Designing a nanobody against a STAS domain-containing protein from Paenibacillaceae

Target, the STAS domain-containing protein: MSQHPYTIEVDQVIKTVHMAVNGVFSQEEYDSFVKDYIAKTSSIQASNFTLRVDCTQMALLGPGEVEKLKGSFARYKETGFAKIIFVISLQQTIIKMQLGRVAREAGLNNVDIVVQ

Starting nanobody (numbered sequentially, not by an antibody scheme): AVQLQASGGGFVQPGGSLRLSCAASGFTFDDYLIGWFRQAPGKEREFVSYIYWGDGSTYYEDSVKGRFTISRDNSKNTVYLQMNSLRAEDTATYYCAAALVSRRGPNNGLYWGQGTQVTVSS

Here is the predicted structure of the unmutated complex.
Amino acid sequence: MSQHPYTIEVDQVIKTVHMAVNGVFSQEEYDSFVKDYIAKTSSIQASNFTLRVDCTQMALLGPGEVEKLKGSFARYKETGFAKIIFVISLQQTIIKMQLGRVAREAGLNNVDIVVQ
Amino acid sequence: AVQLQASGGGFVQPGGSLRLSCAASGFTFDDYLIGWFRQAPGKEREFVSYIYWGDGSTYYEDSVKGRFTISRDNSKNTVYLQMNSLRAEDTATYYCAAALVSRRGPNNGLYWGQGTQVTVSS
């Protein structure tokens, strides 16, 4: 079944923003994601929070989608999370490289990429 | 059926060069990446480089950046890996692989070609 392209849920108890990325975004879905991210992170003290991004359902990104990912990672850096965790599956070898490269290029330093 | 045929491996001295070829058939290339992976004896298979067929954008693993160049020839449906300044550490079986990009749903696998051996030794 198709799924909503993303979820963002703030957990105040364990101080974690839970995000999932499902598939690939249309431009309209990307704009919705950015708006929702800003709304939800503007209400927390992000320096006390971990951002946990479930990428296990993420599609392999084409070039334009990689550029949008750079924008999102720059946004995560400016938000100032204490830690950022990207979750991938074992089979996602190219996704792992894409995430690692984009994090480096965006200057995002507090990142772990973990296999689940 | 998707088919990938890798060739061009061989023996070379350190500092030498080789060009690998990956001939591809059985799919529309605009929505694919095609790339190279390698596996050295006793090690896990590792990413080397890929190219997006649609716009020709390329990406490289850090240890090969500046030494290896991936390219394509649309008229031959072929991807090349030019390997310069080869080192002993580049010795491996090289595999080409293809995957769909920008596709929603459970498409997480690569289509693999047979490997070609590259041996760098004095």

Every structure and binding outcome described here was predicted by computation, not measured.

1. L33F/R104S was predicted to diminish binding relative to the starting design, which remained the lead. The binder's Leu33, in CDR1, had rested against target Ile94. Its Arg104, in CDR3, had formed a salt bridge with target Glu29 and hydrogen bonds to the backbone of Asn22 and Val24, interactions that a short, neutral serine would struggle to replace. The variant could not be placed reliably on the target, and either substitution may have been responsible.

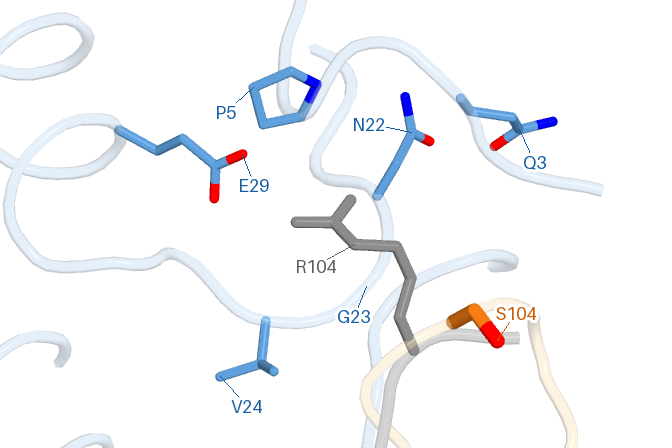
R104S near target Asn22, Val24 and Glu29, with the old side chain in gray, the new one in orange and target residues in blue. These views use one predicted model apiece and draw its polar contacts as dashes; the discussion ignores those that don't recur across predictions.

2. Y59Q/S102G outperformed the starting design in silico and became the current lead. In CDR2, Gln59 kept the tyrosine's contact with target Arg101 and added a hydrogen bond to it. In CDR3, Gly102 gave up the serine's hydrogen bonds to target Gly62 and Glu65 but retained the backbone pairing with Leu60. The nanobody also shifted, so that its Leu33 and the backbone of its Arg103 engaged target Leu60, while some other packing loosened. Neither substitution could be credited alone.

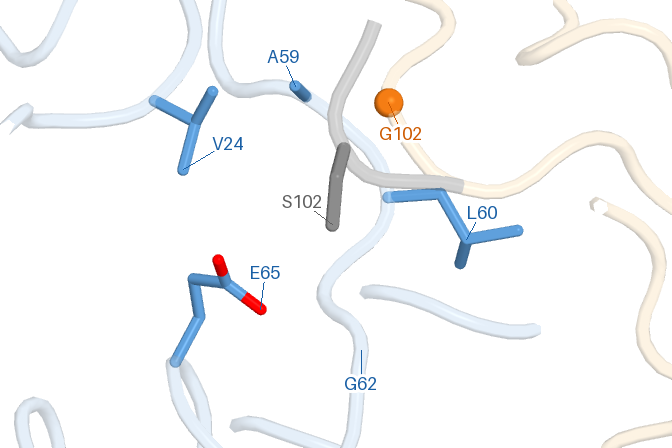
S102G beside target Leu60, Gly62 and Glu65.

3. With Q59D/A99I, predicted affinity fell sharply, and the pair was discarded. No dependable binding geometry emerged. Aspartate might seem a natural partner for target Arg101, but it is shorter than the glutamine that had bonded there. Ala99 of CDR3 had only grazed target Leu60 and Ile94, and a branched isoleucine may not have fitted the space.

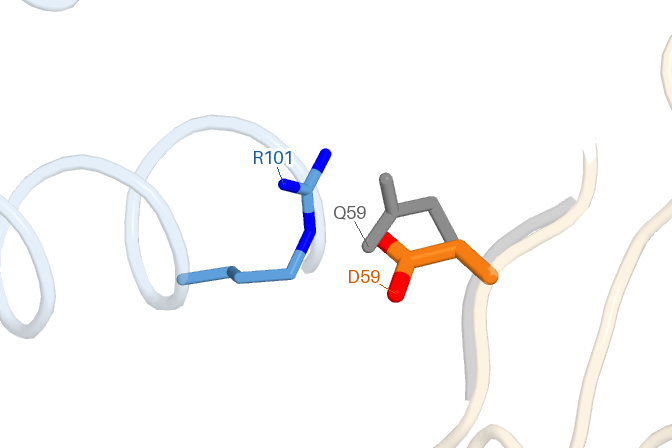
Q59D laid onto the earlier design's pose, with target Arg101.

4. The calculation disfavored L33F/N107R, leaving the lead unchanged. Binder Phe33 touched target Leu60 and Leu61 but lost the leucine's contact with Ile94. In CDR3, Arg107 lay more fully against target Gln91, and Asn108 gained a hydrogen bond to target Gln92. Both variants with Phe33 had now underperformed, suggesting that leucine suited this hydrophobic patch better, although neither isolated the change.

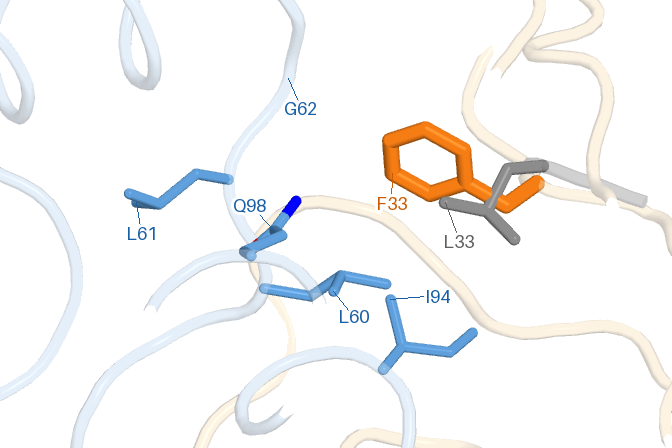
L33F among target Leu60, Leu61 and Ile94.

5. A99L/R103N underperformed in silico and was dropped. Binder Leu99 reached target Ile94, and Asn103 preserved the backbone bond to target Leu60. Elsewhere, however, CDR3 lost hydrogen bonds to target Met58 and Ser89, framework Phe37 left target Thr93, and binder Lys65 approached the like-charged target Arg101. Added bulk at position 99 may have bought a local contact by disturbing the wider fit.

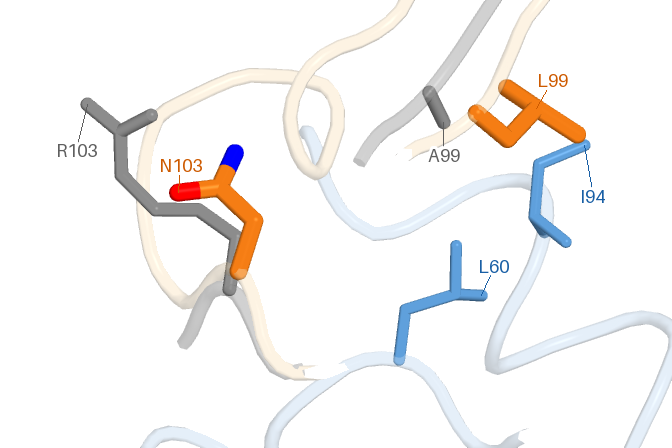
R103N and A99L with target Leu60 and Ile94.

6. L100Y/V101Q was predicted to be very harmful and was not kept. Both original CDR3 residues had made only glancing contact, Leu100 with target Leu60 and Val101 with the target stretch from Leu60 to Gly62. Such light contacts did not explain so large a loss, and the variant's placement was too uncertain to interpret.

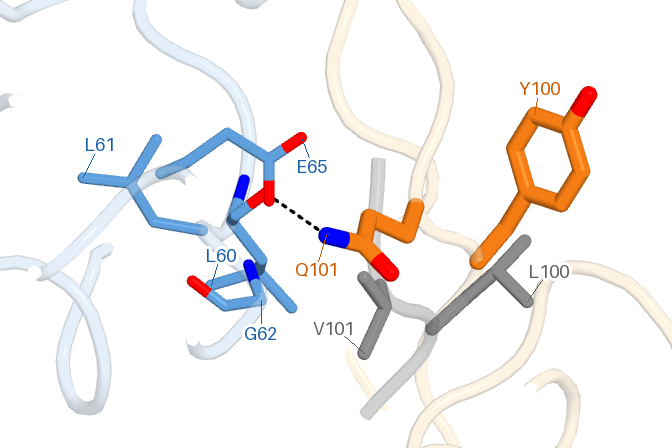
V101Q and L100Y near target Leu60, Leu61, Gly62 and Glu65.

7. Predicted affinity fell with R104N/N108T, so the current lead stood. Binder Arg104 had hydrogen-bonded to target Gln3 and stretched across Gly23, Gln57 and Ala59, a surface that the shorter asparagine only skimmed. Binder Asn108 had bonded to the backbone of target Met58 and leaned on Leu60, whereas threonine found no lasting contact. Both replacements probably lacked the necessary reach, though their separate costs were unknown.

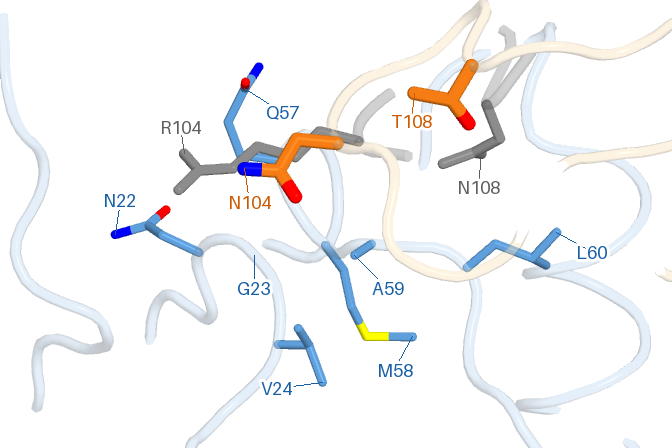
R104N and N108T with target Gly23, Gln57, Met58, Ala59 and Leu60.

8. N108Y alone was predicted to diminish binding and was set aside. The ring settled against target Leu60, Gln92 and Ile95, but the hydrogen bond to the Met58 backbone disappeared, as did the one from binder Pro106 to target Ser89. A small amide anchoring CDR3 to the target's main chain was apparently worth more here than broader packing.

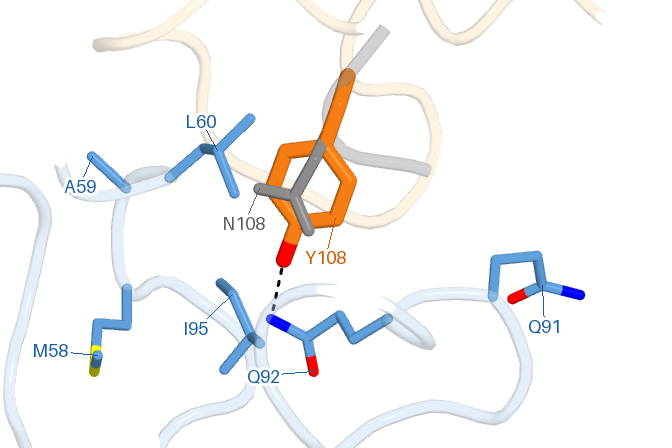
N108Y amid target Met58, Leu60, Gln92 and Ile95.

9. G102R/P106A left predicted affinity about the same and did not replace the lead. Binder Arg102 kept the backbone bond to target Leu60 and added a salt bridge with Glu65. Further along CDR3, Ala106 lost the proline's backbone bond to target Ser89 and merely brushed Thr56. A gain and a loss may have cancelled, or both may have mattered little.

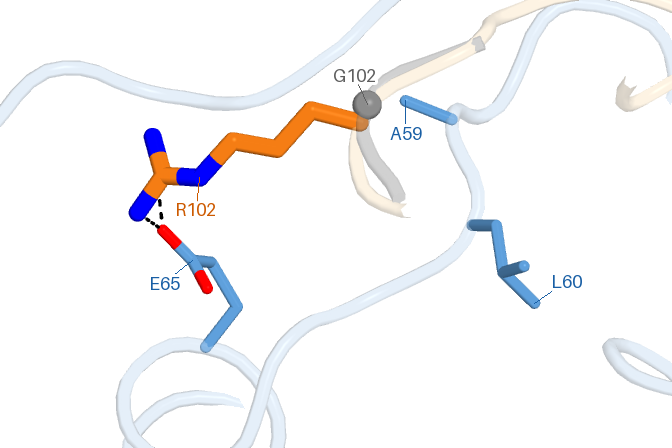
G102R beside target Ala59, Leu60 and Glu65.

10. R104K was predicted to be harmless but no improvement, and arginine stayed. Lysine covered the same target residues, Gly23, Gln57 and Ala59, while hydrogen-bonding to Asn22 instead of Gln3. Together with the earlier serine and asparagine variants, this suggested that a long, positively charged side chain mattered more than its exact bonding partner.

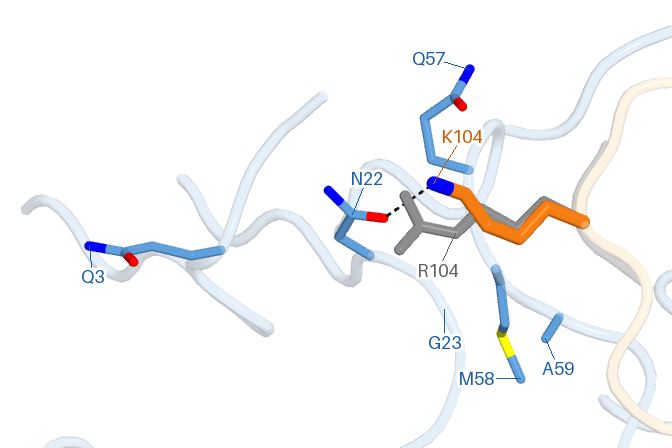
R104K with target Gln3, Asn22, Gly23, Gln57 and Ala59.

11. L100E was predicted to boost binding and entered the current lead. Glutamate, like leucine before it, scarcely met target Leu60, so its own contacts did not explain the gain. Elsewhere, binder Tyr52 regained contact with target Leu61, and binder Leu110 with target Ile94. The substitution may have acted indirectly, by changing how CDR3 sat.

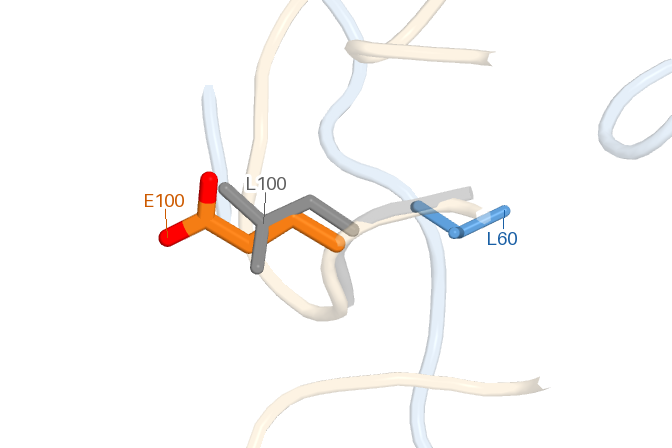
L100E next to target Leu60.

12. The calculation was indifferent to G102S/N107D, which was not adopted. Binder Ser102 made the same backbone bond to target Leu60 as glycine, and Asp107 lay against target Gln91 just as asparagine had. Nearby, CDR3 gained a backbone bond to target Met58 and exchanged one link to Gln92 for another. With their own contacts preserved, both positions appeared tolerant of these modest changes.

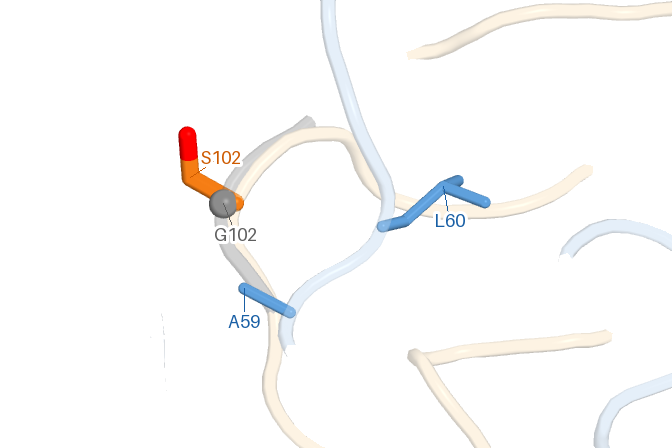
G102S alongside target Ala59 and Leu60.

13. Predicted affinity rose with F29S/S57T, and both substitutions were carried forward. In CDR2, Ser57 had hardly reached target Pro63, whereas threonine, with its extra methyl group, pressed against the proline ring. Framework Trp112 also met target Thr93, while binder Pro106 lost a backbone bond to target Gln92. Position 29 in CDR1 had no persistent target contact before or after. Thr57 thus offered the more visible explanation, but an indirect effect of Ser29 could not be excluded.

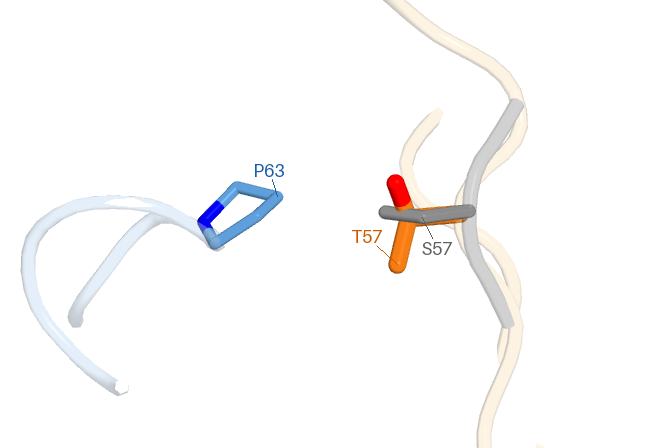
S57T next to target Pro63.

14. G102Y was favored by the calculation and gave the new lead. The backbone bond to target Leu60 persisted, and the tyrosine now lay against target Val24 and Gly62. Glycine, serine and arginine had all supported that same bond, so the advantage probably came from a broad ring covering surface that they had not covered as well.

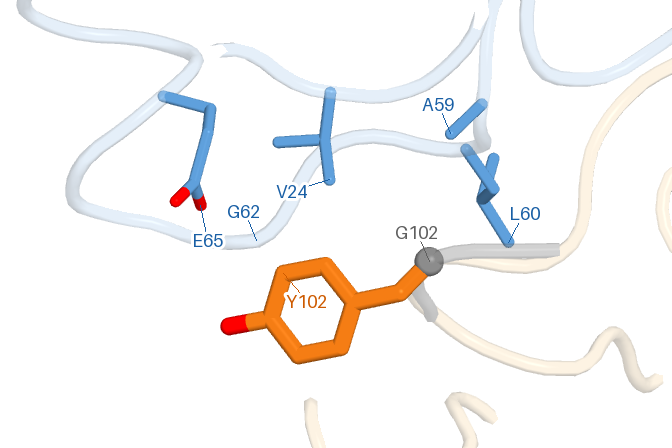
G102Y with target Val24, Leu60, Gly62 and Glu65.

15. T57I performed on a par with the current lead in silico, and threonine was retained. Isoleucine sat against target Pro63 as threonine had, and binder Asn108 picked up a hydrogen bond to target Gln92. A branched side chain touching the proline seemed sufficient, with no evident need for the hydroxyl or for more hydrophobic bulk.

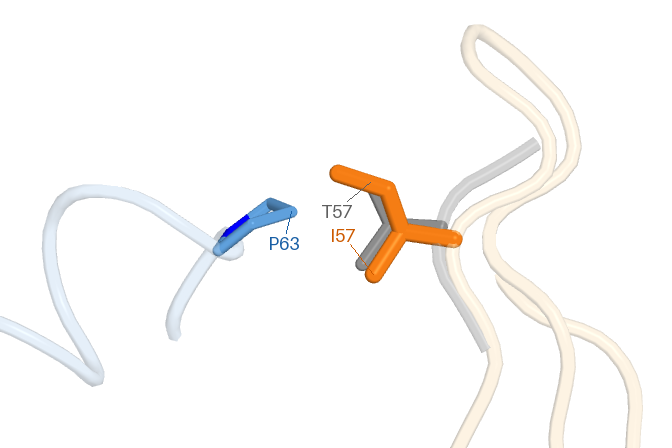
T57I beside target Pro63.

16. Y52L/N107H was predicted to diminish binding greatly and was rejected. Tyr52 of CDR2 had lain along target Leu61, Gly62 and Pro63 while hydrogen-bonding to the Leu61 backbone and to Gln98. Leucine kept only the Pro63 contact, and binder Tyr50 also lost its bond to target Gln98. Because binder His107 still met target Gln91, the loss of the polar network around Tyr52 was the likelier cause.

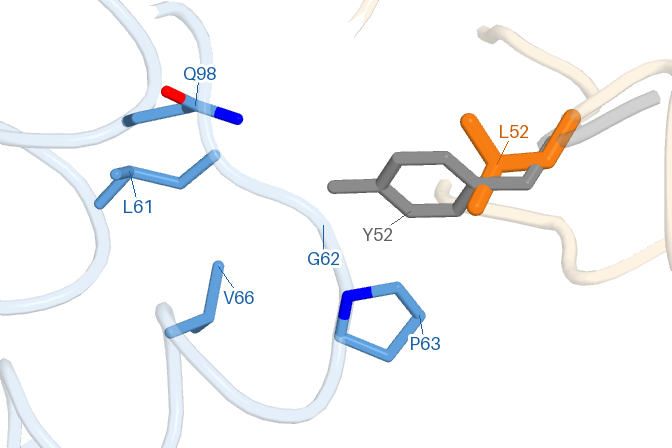
Y52L among target Leu61, Gly62, Pro63 and Gln98.

17. Y52W/A99L underperformed by a wide margin in silico, and the lead held. The model gave no trustworthy arrangement of the complex. Tryptophan is aromatic, but it is bulkier than tyrosine and lacks the hydroxyl suited to bridging target Leu61 and Gln98. Binder Leu99, replacing an alanine close to target Leu60 and Ile94, had already appeared in a disfavored pair, so both substitutions may have contributed.

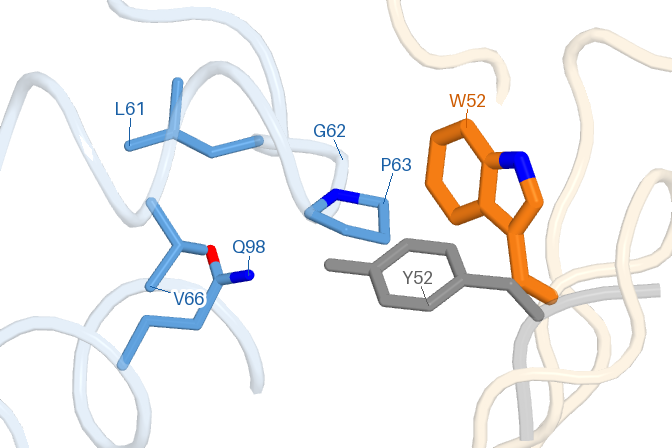
Y52W with target Leu61, Gly62, Pro63, Val66 and Gln98.

18. The calculation strongly disfavored Y52T/Y102M, and neither substitution was kept. How this variant would sit on the target remained unresolved. Threonine carries a hydroxyl but was probably too short to place it between target Leu61 and Gln98, while methionine removed the ring that had covered target Val24 and Gly62. Every replacement of binder Tyr52 had accompanied a large predicted loss, though always alongside a second substitution.

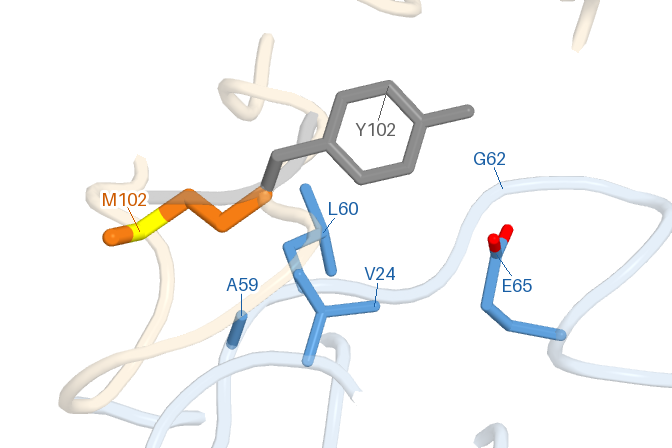
Y102M laid onto the earlier design's pose, with target Val24, Leu60 and Gly62.

The best design overall was the lead from step 14. It differed from the start by F29S/S57T/Y59Q/L100E/S102Y, far outperformed it in silico, and had a confidently modelled interface.

Final nanobody: AVQLQASGGGFVQPGGSLRLSCAASGFTSDDYLIGWFRQAPGKEREFVSYIYWGDGTTQYEDSVKGRFTISRDNSKNTVYLQMNSLRAEDTATYYCAAAEVYRRGPNNGLYWGQGTQVTVSS

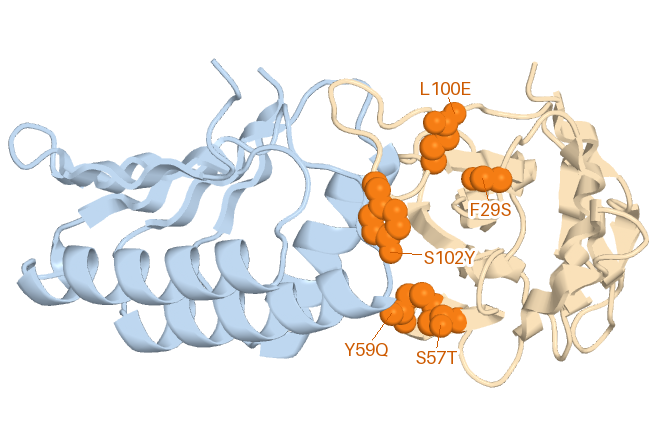
The whole final complex, with the target in pale blue, the binder in pale orange and the side chains that differ from the start as orange spheres.

Taken together, the predictions favored a binder that gripped the target loop from Met58 to Pro63 with both CDR2 and CDR3. In CDR3, the main chain at positions 102, 103 and 105 paired with the backbone of target Leu60 and Met58. The preferred side chains were tyrosine at 102 to cover target Val24, a long cationic residue at 104, and asparagine at 108 to bond to target Met58. Glutamate was preferred to leucine at 100, for reasons its direct contacts did not reveal.

In CDR2, the calculations favored Tyr52, which shared target Gln98 with binder Tyr50. The best-performing designs also had threonine or isoleucine at 57 against target Pro63, and glutamine at 59 facing target Arg101. Binder Leu33, Phe37, Phe47, Leu110 and Trp112 supplied a hydrophobic surface for the target helix bearing Thr93, Ile94 and Met97, although only position 33 among them was varied.

The predictions argued directly against trading the hydrogen bond of binder Asn108 for aromatic bulk. On the less certain evidence of paired substitutions, they also argued against replacing Tyr52, enlarging Ala99 or Leu33, shortening the side chains at 59 or 104, and combining Tyr100 with Gln101. Extra packing was favored where it left the hydrogen bonds to the backbone of target Met58, Leu60 and Leu61 intact.